# Mutating a minibinder against a Streptomyces DUF3168 domain-containing protein

Target sequence: MPAPAVRFPDATLLATTYLRPLLAPVHVGSEVPRERPPEMVLLRRLGGPRRNAIVDNARLDVQVWAATDPRAAELAETARYHLARMPEYVPEVRVSAEETGPTLIPDAPSDVPRALMTVVLSVRGAVPTP

Starting binder sequence: DEEEEIYRLFLIAAKQAGIPFPSEKEALEAFGDFLEVLEDNGLREKFAEMSEDEKLELIRMYLRIVERIKGR

Predicted starting complex, target first:
């Protein structure tokens, strides 16, 4: 059966739009830029089932890249702080729940500092008018 | 052209959201930031395929979020 008529805002777009001004001038997005910046926060949806016809539970992977481990950890904690407060500023997000807190896991091939975390955003859907 | 059409919708959405720009310079800067957000999320093609109403809703959502952050 096709999905219900309710449309869900792009959870990744909501999160990146929210974080981008808060972490400026750090790159925030879901795509690695053509020219890789020294610091970036990348968000990607890993799944998360729709809870019901009007709520989408989006599980987001958050990767924080920086020049040093301490900076990656600091930036990750800043992102963690802001994501937890997201429902206060983004009404489409009803709940922001941390699944896994920031953990330093350098990129194995490059050894570039990186912190990883996951969050689940419960996003309210909208019913399109006929 | 396509970018001019998006800018037209951007201004319409801003008016609908009650977020007027003080000047054309600021409107163009905000528009550029919006286009960068679409690019940084890989959404340029998806956005182009949206209906006018869908485009306006997405822009309004974007502007409301940005405005709320600025008001902190």
């Amino acid at each position: 059966m096709p999905a219900p008529a309710v449309r869900f805002p792009d959870a990744t777009l909501l999160a990146t739009t929210y974080l981008r001004p808060l972490l400026a001038p750090v790159h925030v997005g879901s795509e690695v830029p053509r020219e890789r910046p020294p610091e970036m926060v990348l968000l990607r949806r890993l799944g998360g089932p729709r809870r019901n016809a009007i709520v989408d539970n989006a599980r987001l992977d958050v990767q924080v890249w920086a020049a040093t481990d301490p900076r990656a950890a600091e930036l990750a904690e800043t992102a963690r702080y802001h994501l937890a407060r997201m429902p206060e500023y983004v009404p489409e997000v009803r709940v922001s729940a941390e699944e896994t807190g920031p953990t330093l896991i350098p990129d194995a091939p490059s050894d570039v500092p990186r912190a990883l975390m996951t969050v689940v955003l419960s996003v309210r859907g909208a019913v399109p008018t006929p | 052209d396509e970018e001019e059409e998006i800018y037209r919708l951007f201004l319409i959405a801003a008016k609908q959201a009650g977020i007027p720009f003080p000047s054309e310079k600021e409107a163009l800067e905000a528009f550029g930031d919006f286009l960068e957000v679409l690019e940084d999320n890989g959404l340029r093609e998806k956005f182009a395929e949206m209906s006018e109403d869908e485009k306006l809703e997405l822009i309004r959502m974007y502007l409301r979020i940005v405005e709320r952050i600025k008001g902190r």

The site on the target, a DUF3168 domain-containing protein from Streptomyces, centred on the helical stretch from Thr12 to Leu22. It was flanked by the His27–Gly29 strand with the following loop residues Ser30 and Glu31, and by a patch spanning Tyr89 to Glu92.

The 72-residue binder began with a largely polar face of helix 2 against target Thr16, Arg20, His27, Ser30 and Glu31. Its helix 4 laid mostly hydrophobic side chains along target Leu13, Leu14, Thr17, Tyr18, Pro21 and Leu22.

All structures and binding effects described here were computed, not measured. Each variant was built on the best design so far, called the parent sequence, and compared with it.

## Variant 1

Pro20Thr, Asp53Glu and Ile69Val together increased predicted affinity. Binder positions 20 and 53 had no stable contact with the target before or after. In helix 4, Ile69 had packed against target Tyr18, Pro21, Leu22 and Tyr89, and the smaller valine kept all but Tyr89. A compact hydrophobic residue seemed sufficient for this patch, although the gain could not be assigned to any one mutation. This variant became the parent sequence.

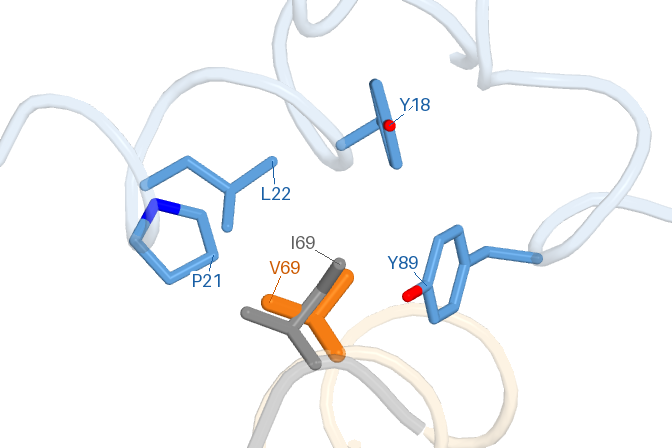
Ile69Val beside target Tyr18, Pro21, Leu22 and Tyr89, with the old side chain gray, the new one orange and target residues blue. Dashes in these pictures mark polar contacts in a single prediction; a bond that most other predictions lack is treated as absent in the text.

## Variant 2

Glu57Met was predicted to be deleterious. The glutamate, in binder helix 4, had only grazed target Arg7, and methionine found no lasting contact. Losing a weak attraction to the arginine may have contributed, but the contacts offered little evidence. The mutation was dropped.

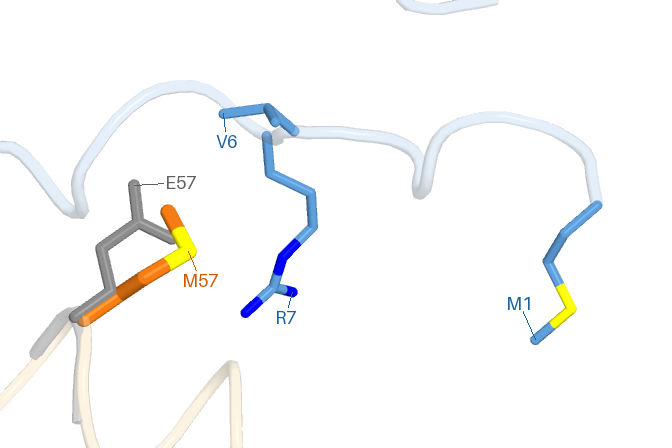
Glu57Met with target Met1, Val6 and Arg7.

## Variant 3

With Glu39Leu, Tyr62Glu and Ile65Val, predicted affinity decreased. Binder position 39 lost a marginal contact with target Glu31. In helix 4, Glu62 still lay against target Thr17, as the tyrosine had, and added a hydrogen bond to it and packing on Leu13. Binder Val65 kept target Thr17, Tyr18 and Val90 but no longer reached Leu14. Thinner hydrophobic packing, or a charge placed beside a leucine, may have outweighed the new hydrogen bond. The parent sequence was retained.

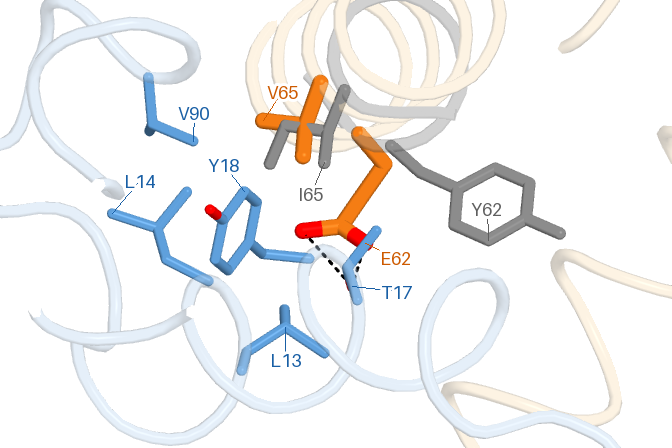
Ile65Val and Tyr62Glu with target Leu13, Leu14, Thr17, Tyr18 and Val90.

## Variant 4

Leu43Met was predicted to be neutral. Both side chains packed against target Leu13 from binder helix 3, suggesting that a flexible hydrophobic residue of similar size could do the same job. Leucine stayed in the parent sequence.

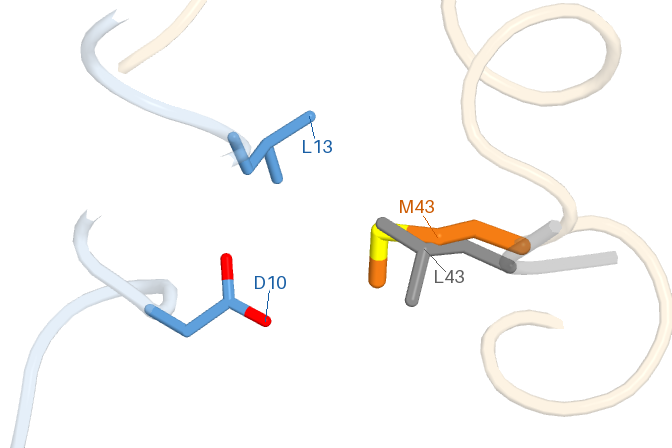
Leu43Met with target Asp10 and Leu13.

## Variant 5

The Asp40Leu variant was predicted to bind worse. Leucine preserved this helix 2 position's packing on target His27 and its backbone hydrogen bonds with Ser30 and Glu31, but could not form the salt bridge with Arg20. Binder Asp33 paired with that arginine instead, while neighbouring Asn41 lost a hydrogen bond to target Ser30. The substitute pairing apparently did not make up for the disturbed polar network, and Asp40 was kept.

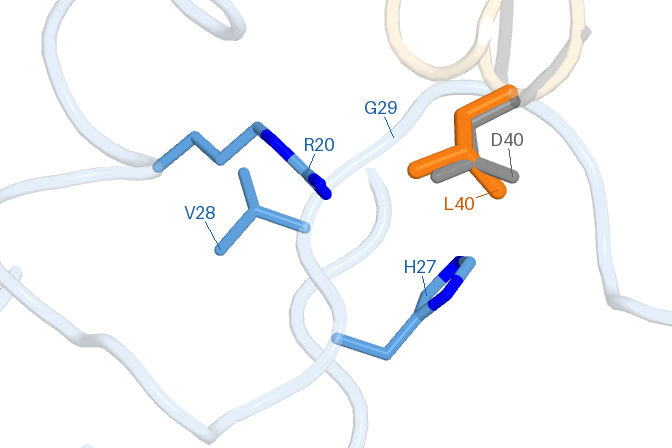
Asp40Leu with target Arg20, His27, Val28 and Gly29.

## Variant 6

Combining Glu53Asn, Met61His and Val69Arg sharply decreased predicted affinity. No reliable binding arrangement emerged, so the new contacts were unknown. In the parent sequence, binder Glu53 had no stable contact, Met61 covered target Leu13 and Leu14, and Val69 met Tyr18, Pro21 and Leu22. Putting polar or charged groups on both hydrophobic patches was a plausible cause. The variant was discarded.

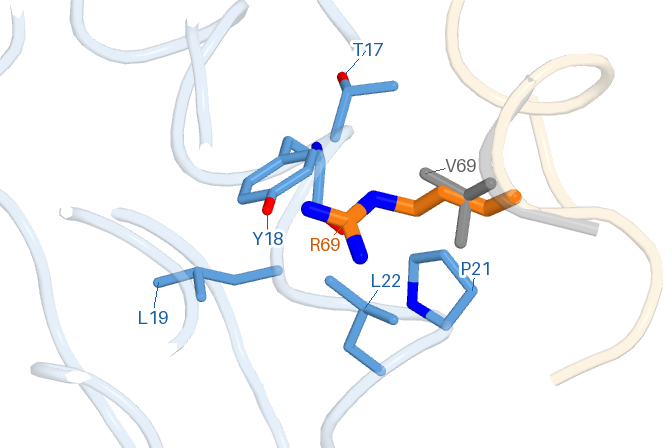
Val69Arg, with the variant overlaid on the earlier design's pose, near target Thr17, Tyr18, Leu19, Pro21 and Leu22.

## Variant 7

Glu36Asp, Asn41Asp and Glu53Leu were jointly predicted to be strongly deleterious, and the binder could not be placed with confidence. Binder Glu36 had formed a salt bridge with target Arg20, which a shorter acid might reach less easily. Binder Asn41 had hydrogen-bonded to target Thr16 and Ser30, and aspartate would replace its amide donor with a charge. Either change could have mattered, while position 53 had no stable contact to lose. None was kept.

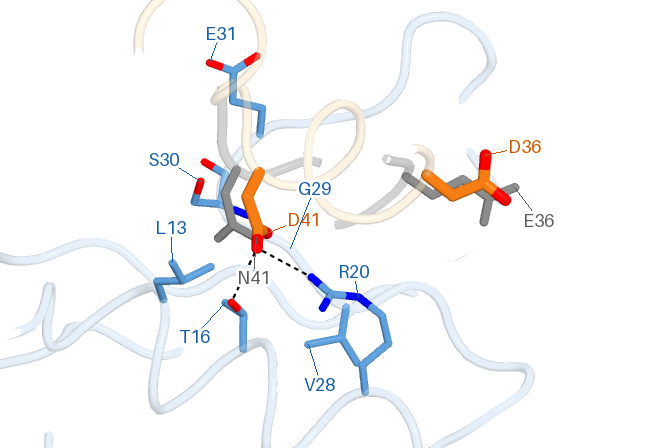
Asn41Asp and Glu36Asp with target Leu13, Thr16, Arg20 and Val28 through Glu31.

## Variant 8

The variant carrying Glu29Asn, Glu53Asp and Leu63Ile was predicted to bind much worse. None of these binder positions, in helices 2 and 4, touched the target consistently before or after, so the contacts did not explain the loss. All three replacements generally favor helices less than the residues they displaced, which might have affected the fold. The parent sequence stood.

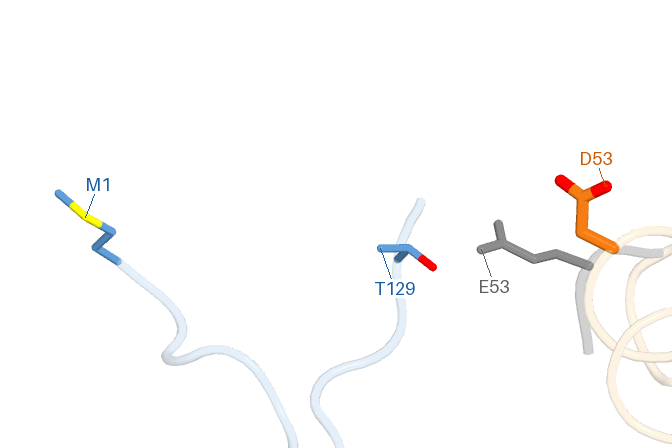
Glu53Asp with target Met1 and Thr129.

## Variant 9

Glu57Ile, Tyr62Arg and Val66Ile produced a large decrease in predicted affinity. The modelled complex was too uncertain to read. Along binder helix 4, Glu57 had brushed target Arg7, Tyr62 had packed on Thr17, and Val66 had lightly touched the same threonine. Removing an acid and adding a base may have been unfavorable on a surface bearing target Arg7 and Arg20. The mutations were not carried forward.

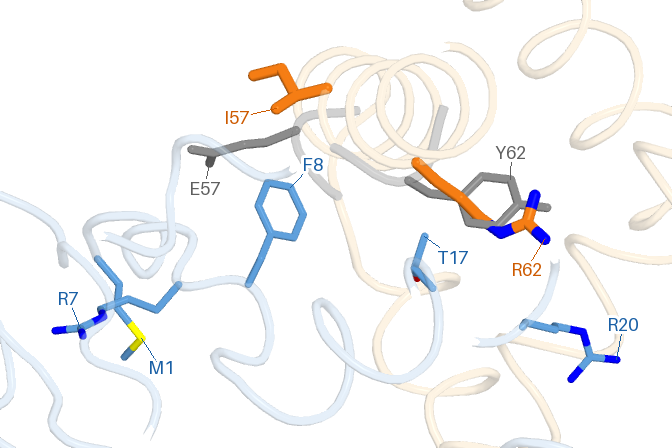
Tyr62Arg and Glu57Ile with target Met1, Arg7, Phe8, Thr17 and Arg20.

## Variant 10

Asn41His alone was predicted to be strongly deleterious. Histidine kept the hydrogen bond to target Thr16 and extended the packing to Thr12 and Leu13, but lost the asparagine's hydrogen bonds to Ser30. Next to it, binder Asp40 gained a backbone hydrogen bond to target Ser30 and lost its packing on His27. The small, neutral amide seemed particularly suited to linking the target's helix and loop, and it was retained.

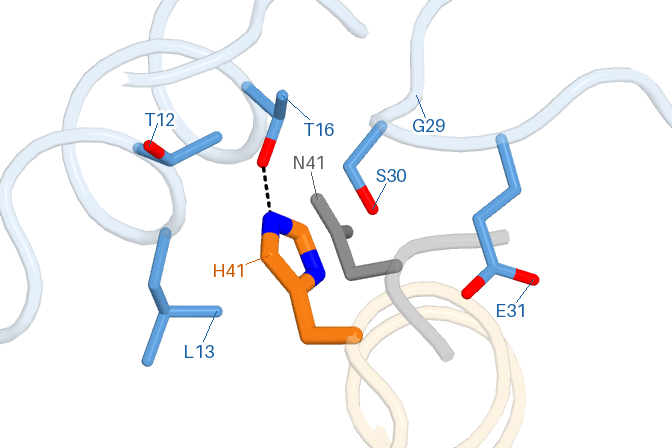
Asn41His with target Thr12, Leu13, Thr16, Gly29, Ser30 and Glu31.

## Variant 11

After Glu53Leu, Glu57Asp and Leu58Ala, predicted affinity decreased steeply. Binder position 53 remained without a stable contact, and position 57 lost its faint one with target Arg7. Binder Leu58 had packed on target Leu13, whereas Ala58 met Phe8, as did binder Met61. Binder Arg72 also came close to the like-charged target Arg85. Reduced cover of target Leu13 and this repulsion were possible causes, and the variant was set aside.

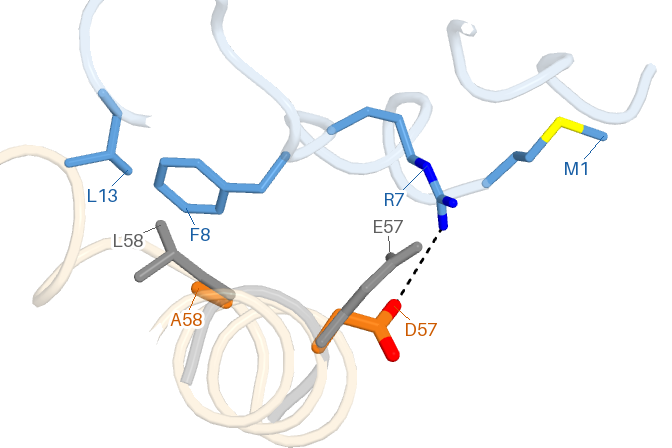
Glu57Asp and Leu58Ala with target Met1, Arg7, Phe8 and Leu13.

## Variant 12

The Asp40Met, Asn41Glu and Leu43Lys variant was predicted to bind far worse, with no dependable placement on the target. It removed the acid that paired with target Arg20, replaced the amide linking Thr16 and Ser30, and put a charge where leucine had met Leu13. The earlier single mutations at binder positions 40 and 41 made both likely contributors. The parent sequence was unchanged.

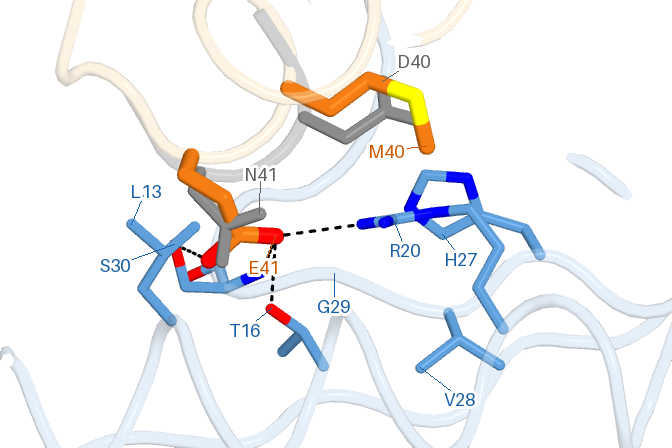
Asn41Glu and Asp40Met with target Leu13, Thr16, Arg20 and His27 through Ser30.

## Variant 13

Glu36Gln, Arg68Ile and Arg72His decreased predicted affinity. Binder Gln36 rested against target Arg20 without the former salt bridge. Binder position 68 exchanged packing on target Pro91 for Tyr89, and His72 kept the Tyr89 contact while adding a hydrogen bond. Elsewhere, binder Arg64 paired with target Glu92, and binder Asn41 lost a hydrogen bond to target Ser30. The losses along helix 2 may have outweighed the gains. The variant was not adopted.

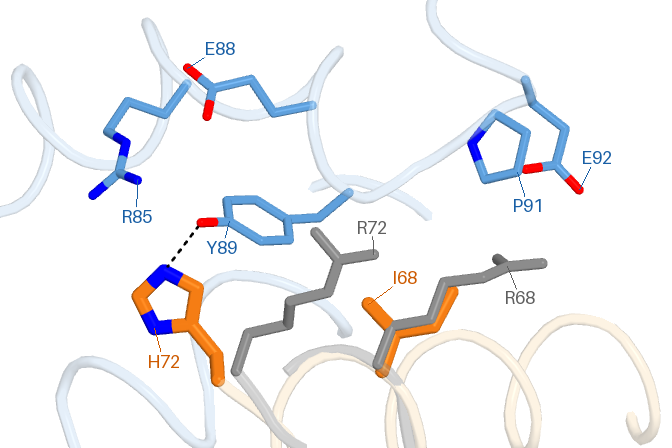
Arg68Ile and Arg72His with target Arg85, Glu88, Tyr89, Pro91 and Glu92.

## Variant 14

Asp1Ser, Glu67Asp and Lys70Leu were together predicted to be beneficial. Binder positions 1 and 67 stayed without stable target contacts. Near the end of helix 4, Leu70 lightly touched target Pro21, which the lysine had not held. This may have extended the hydrophobic edge of the interface, though the contact was too marginal to explain the gain with confidence. All three mutations entered the parent sequence.

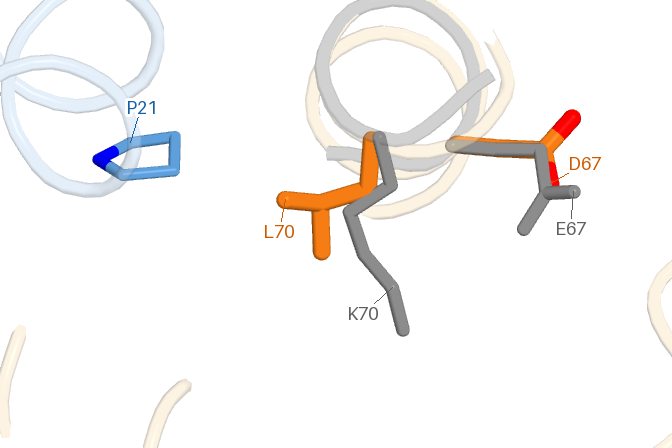
Lys70Leu and Glu67Asp with target Pro21.

## Variant 15

Gly71Asn increased predicted affinity. Neither residue made a stable target contact, but the adjacent binder Arg72 gained packing on target Leu22. Replacing a flexible glycine at the end of helix 4 may have steadied the terminal arginine. This variant became the parent sequence.

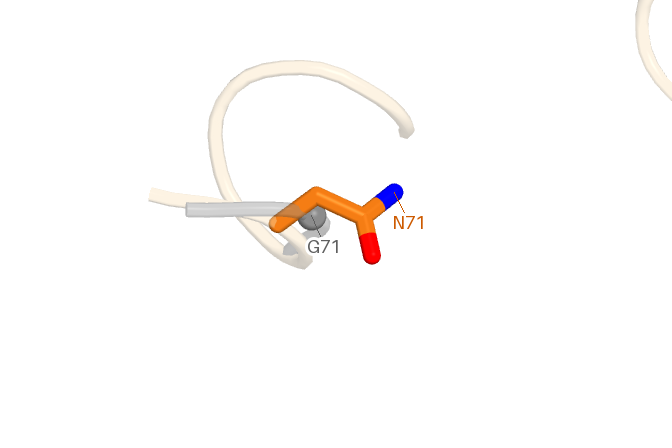
Gly71Asn, with no target residue near enough to be drawn.

## Variant 16

Arg72Tyr was predicted to make binding much worse. The binder's terminal arginine had lain against target Leu22 and Tyr89, whereas tyrosine held no stable contact. Firmer packing of binder Leu70 on target Pro21 did not compensate. The long, flexible arginine probably fitted this edge of the site better than a bulky ring, and it was kept.

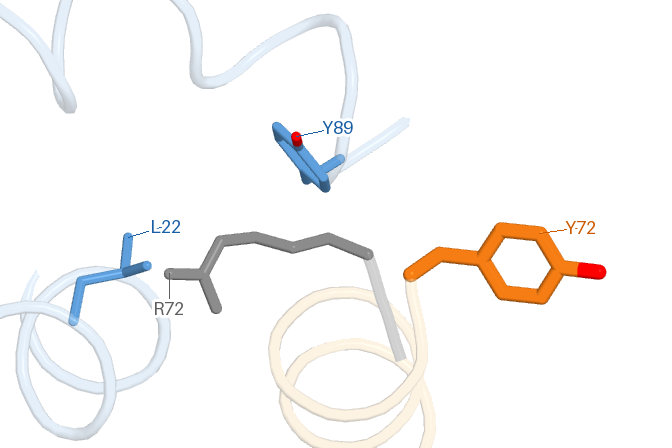
Arg72Tyr with target Leu22 and Tyr89.

## Variant 17

Leu43Phe, Glu53Leu and Met61Val were predicted to be deleterious as a set. Binder Phe43 kept target Leu13 and added Asp10, while position 53 traded a glancing contact with target Thr129 for packing on Pro130. Binder Val61 met target Glu92 instead of Leu13 and Leu14, and binder Asn41 lost a hydrogen bond to target Ser30. Losing methionine's reach across the leucines was a plausible cost. The parent sequence was retained.

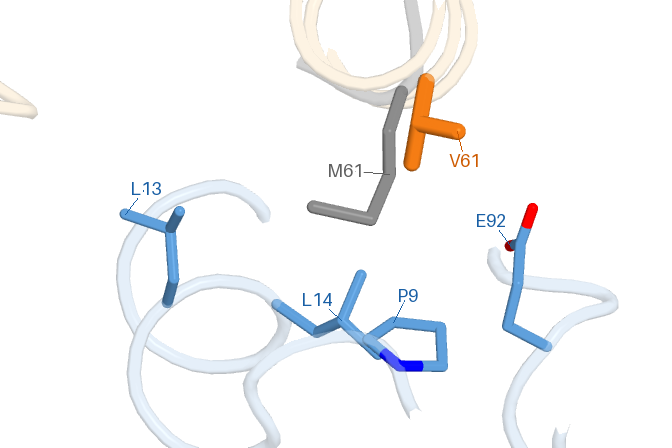
Met61Val with target Pro9, Leu13, Leu14 and Glu92.

## Variant 18

With Leu43Phe, Glu54Phe and Val69Thr, predicted affinity decreased greatly, and the binder shifted on the target. Binder Phe43 spread from target Leu13 onto Thr12 and Thr16. Binder Phe54 packed on target Pro9, Gly125 and Ala126 in place of the glutamate's salt bridge with Arg7. Binder Thr69 lost target Tyr18 and only skimmed Pro21 and Leu22. In the shifted complex, binder Asp40 gave up its contacts with target Arg20, His27 and Ser30. The new aromatic packing apparently could not replace these anchors, and the variant was discarded.

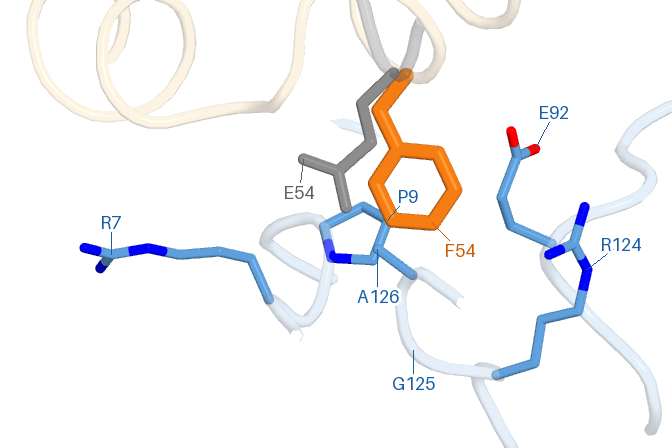
Glu54Phe, with the old binder overlaid on the new pose, near target Arg7, Pro9, Glu92, Arg124, Gly125 and Ala126.

## The final design

Variant 15 was the best overall, with a confidently modelled interface and much higher predicted affinity than the starting binder. It carried Asp1Ser, Pro20Thr, Asp53Glu, Glu67Asp, Ile69Val, Lys70Leu and Gly71Asn.

Final binder sequence: SEEEEIYRLFLIAAKQAGITFPSEKEALEAFGDFLEVLEDNGLREKFAEMSEEEKLELIRMYLRIVDRVLNR

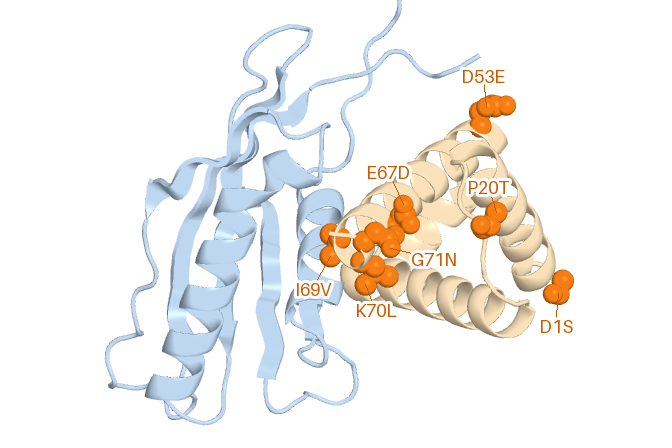
The whole final complex, with the target pale blue, the binder pale orange and side chains that differ from the start as orange spheres.

## What the predictions favored for this target

On binder helix 2, the predictions favored acids at positions 36 and 40 facing target Arg20, and asparagine at 41 linking target Thr16 and Ser30. Single mutations supported Asp40 and especially Asn41. On helix 4, they favored keeping Glu54 and Glu57 near target Arg7.

The hydrophobic face was best served by leucine or methionine at binder position 43, with Leu58 and Met61, around target Leu13. Binder Tyr62, Ile65 and Val69 continued this cover across target Thr17, Tyr18, Pro21 and Leu22, though support for these helix 4 residues came from combined mutations. At the far end, the predictions favored binder Arg68 against target Tyr89 and Pro91, and Arg72 against Leu22 and Tyr89, preceded by asparagine rather than glycine.

They disfavored removing the acids that face the target's arginines, replacing Asn41, putting tyrosine at position 72, and combinations that shortened the side chains over target Leu13 and Leu14 or made the hydrophobic face polar. The predicted gains came from changes at or beyond the rim of the interface that left its central contacts intact.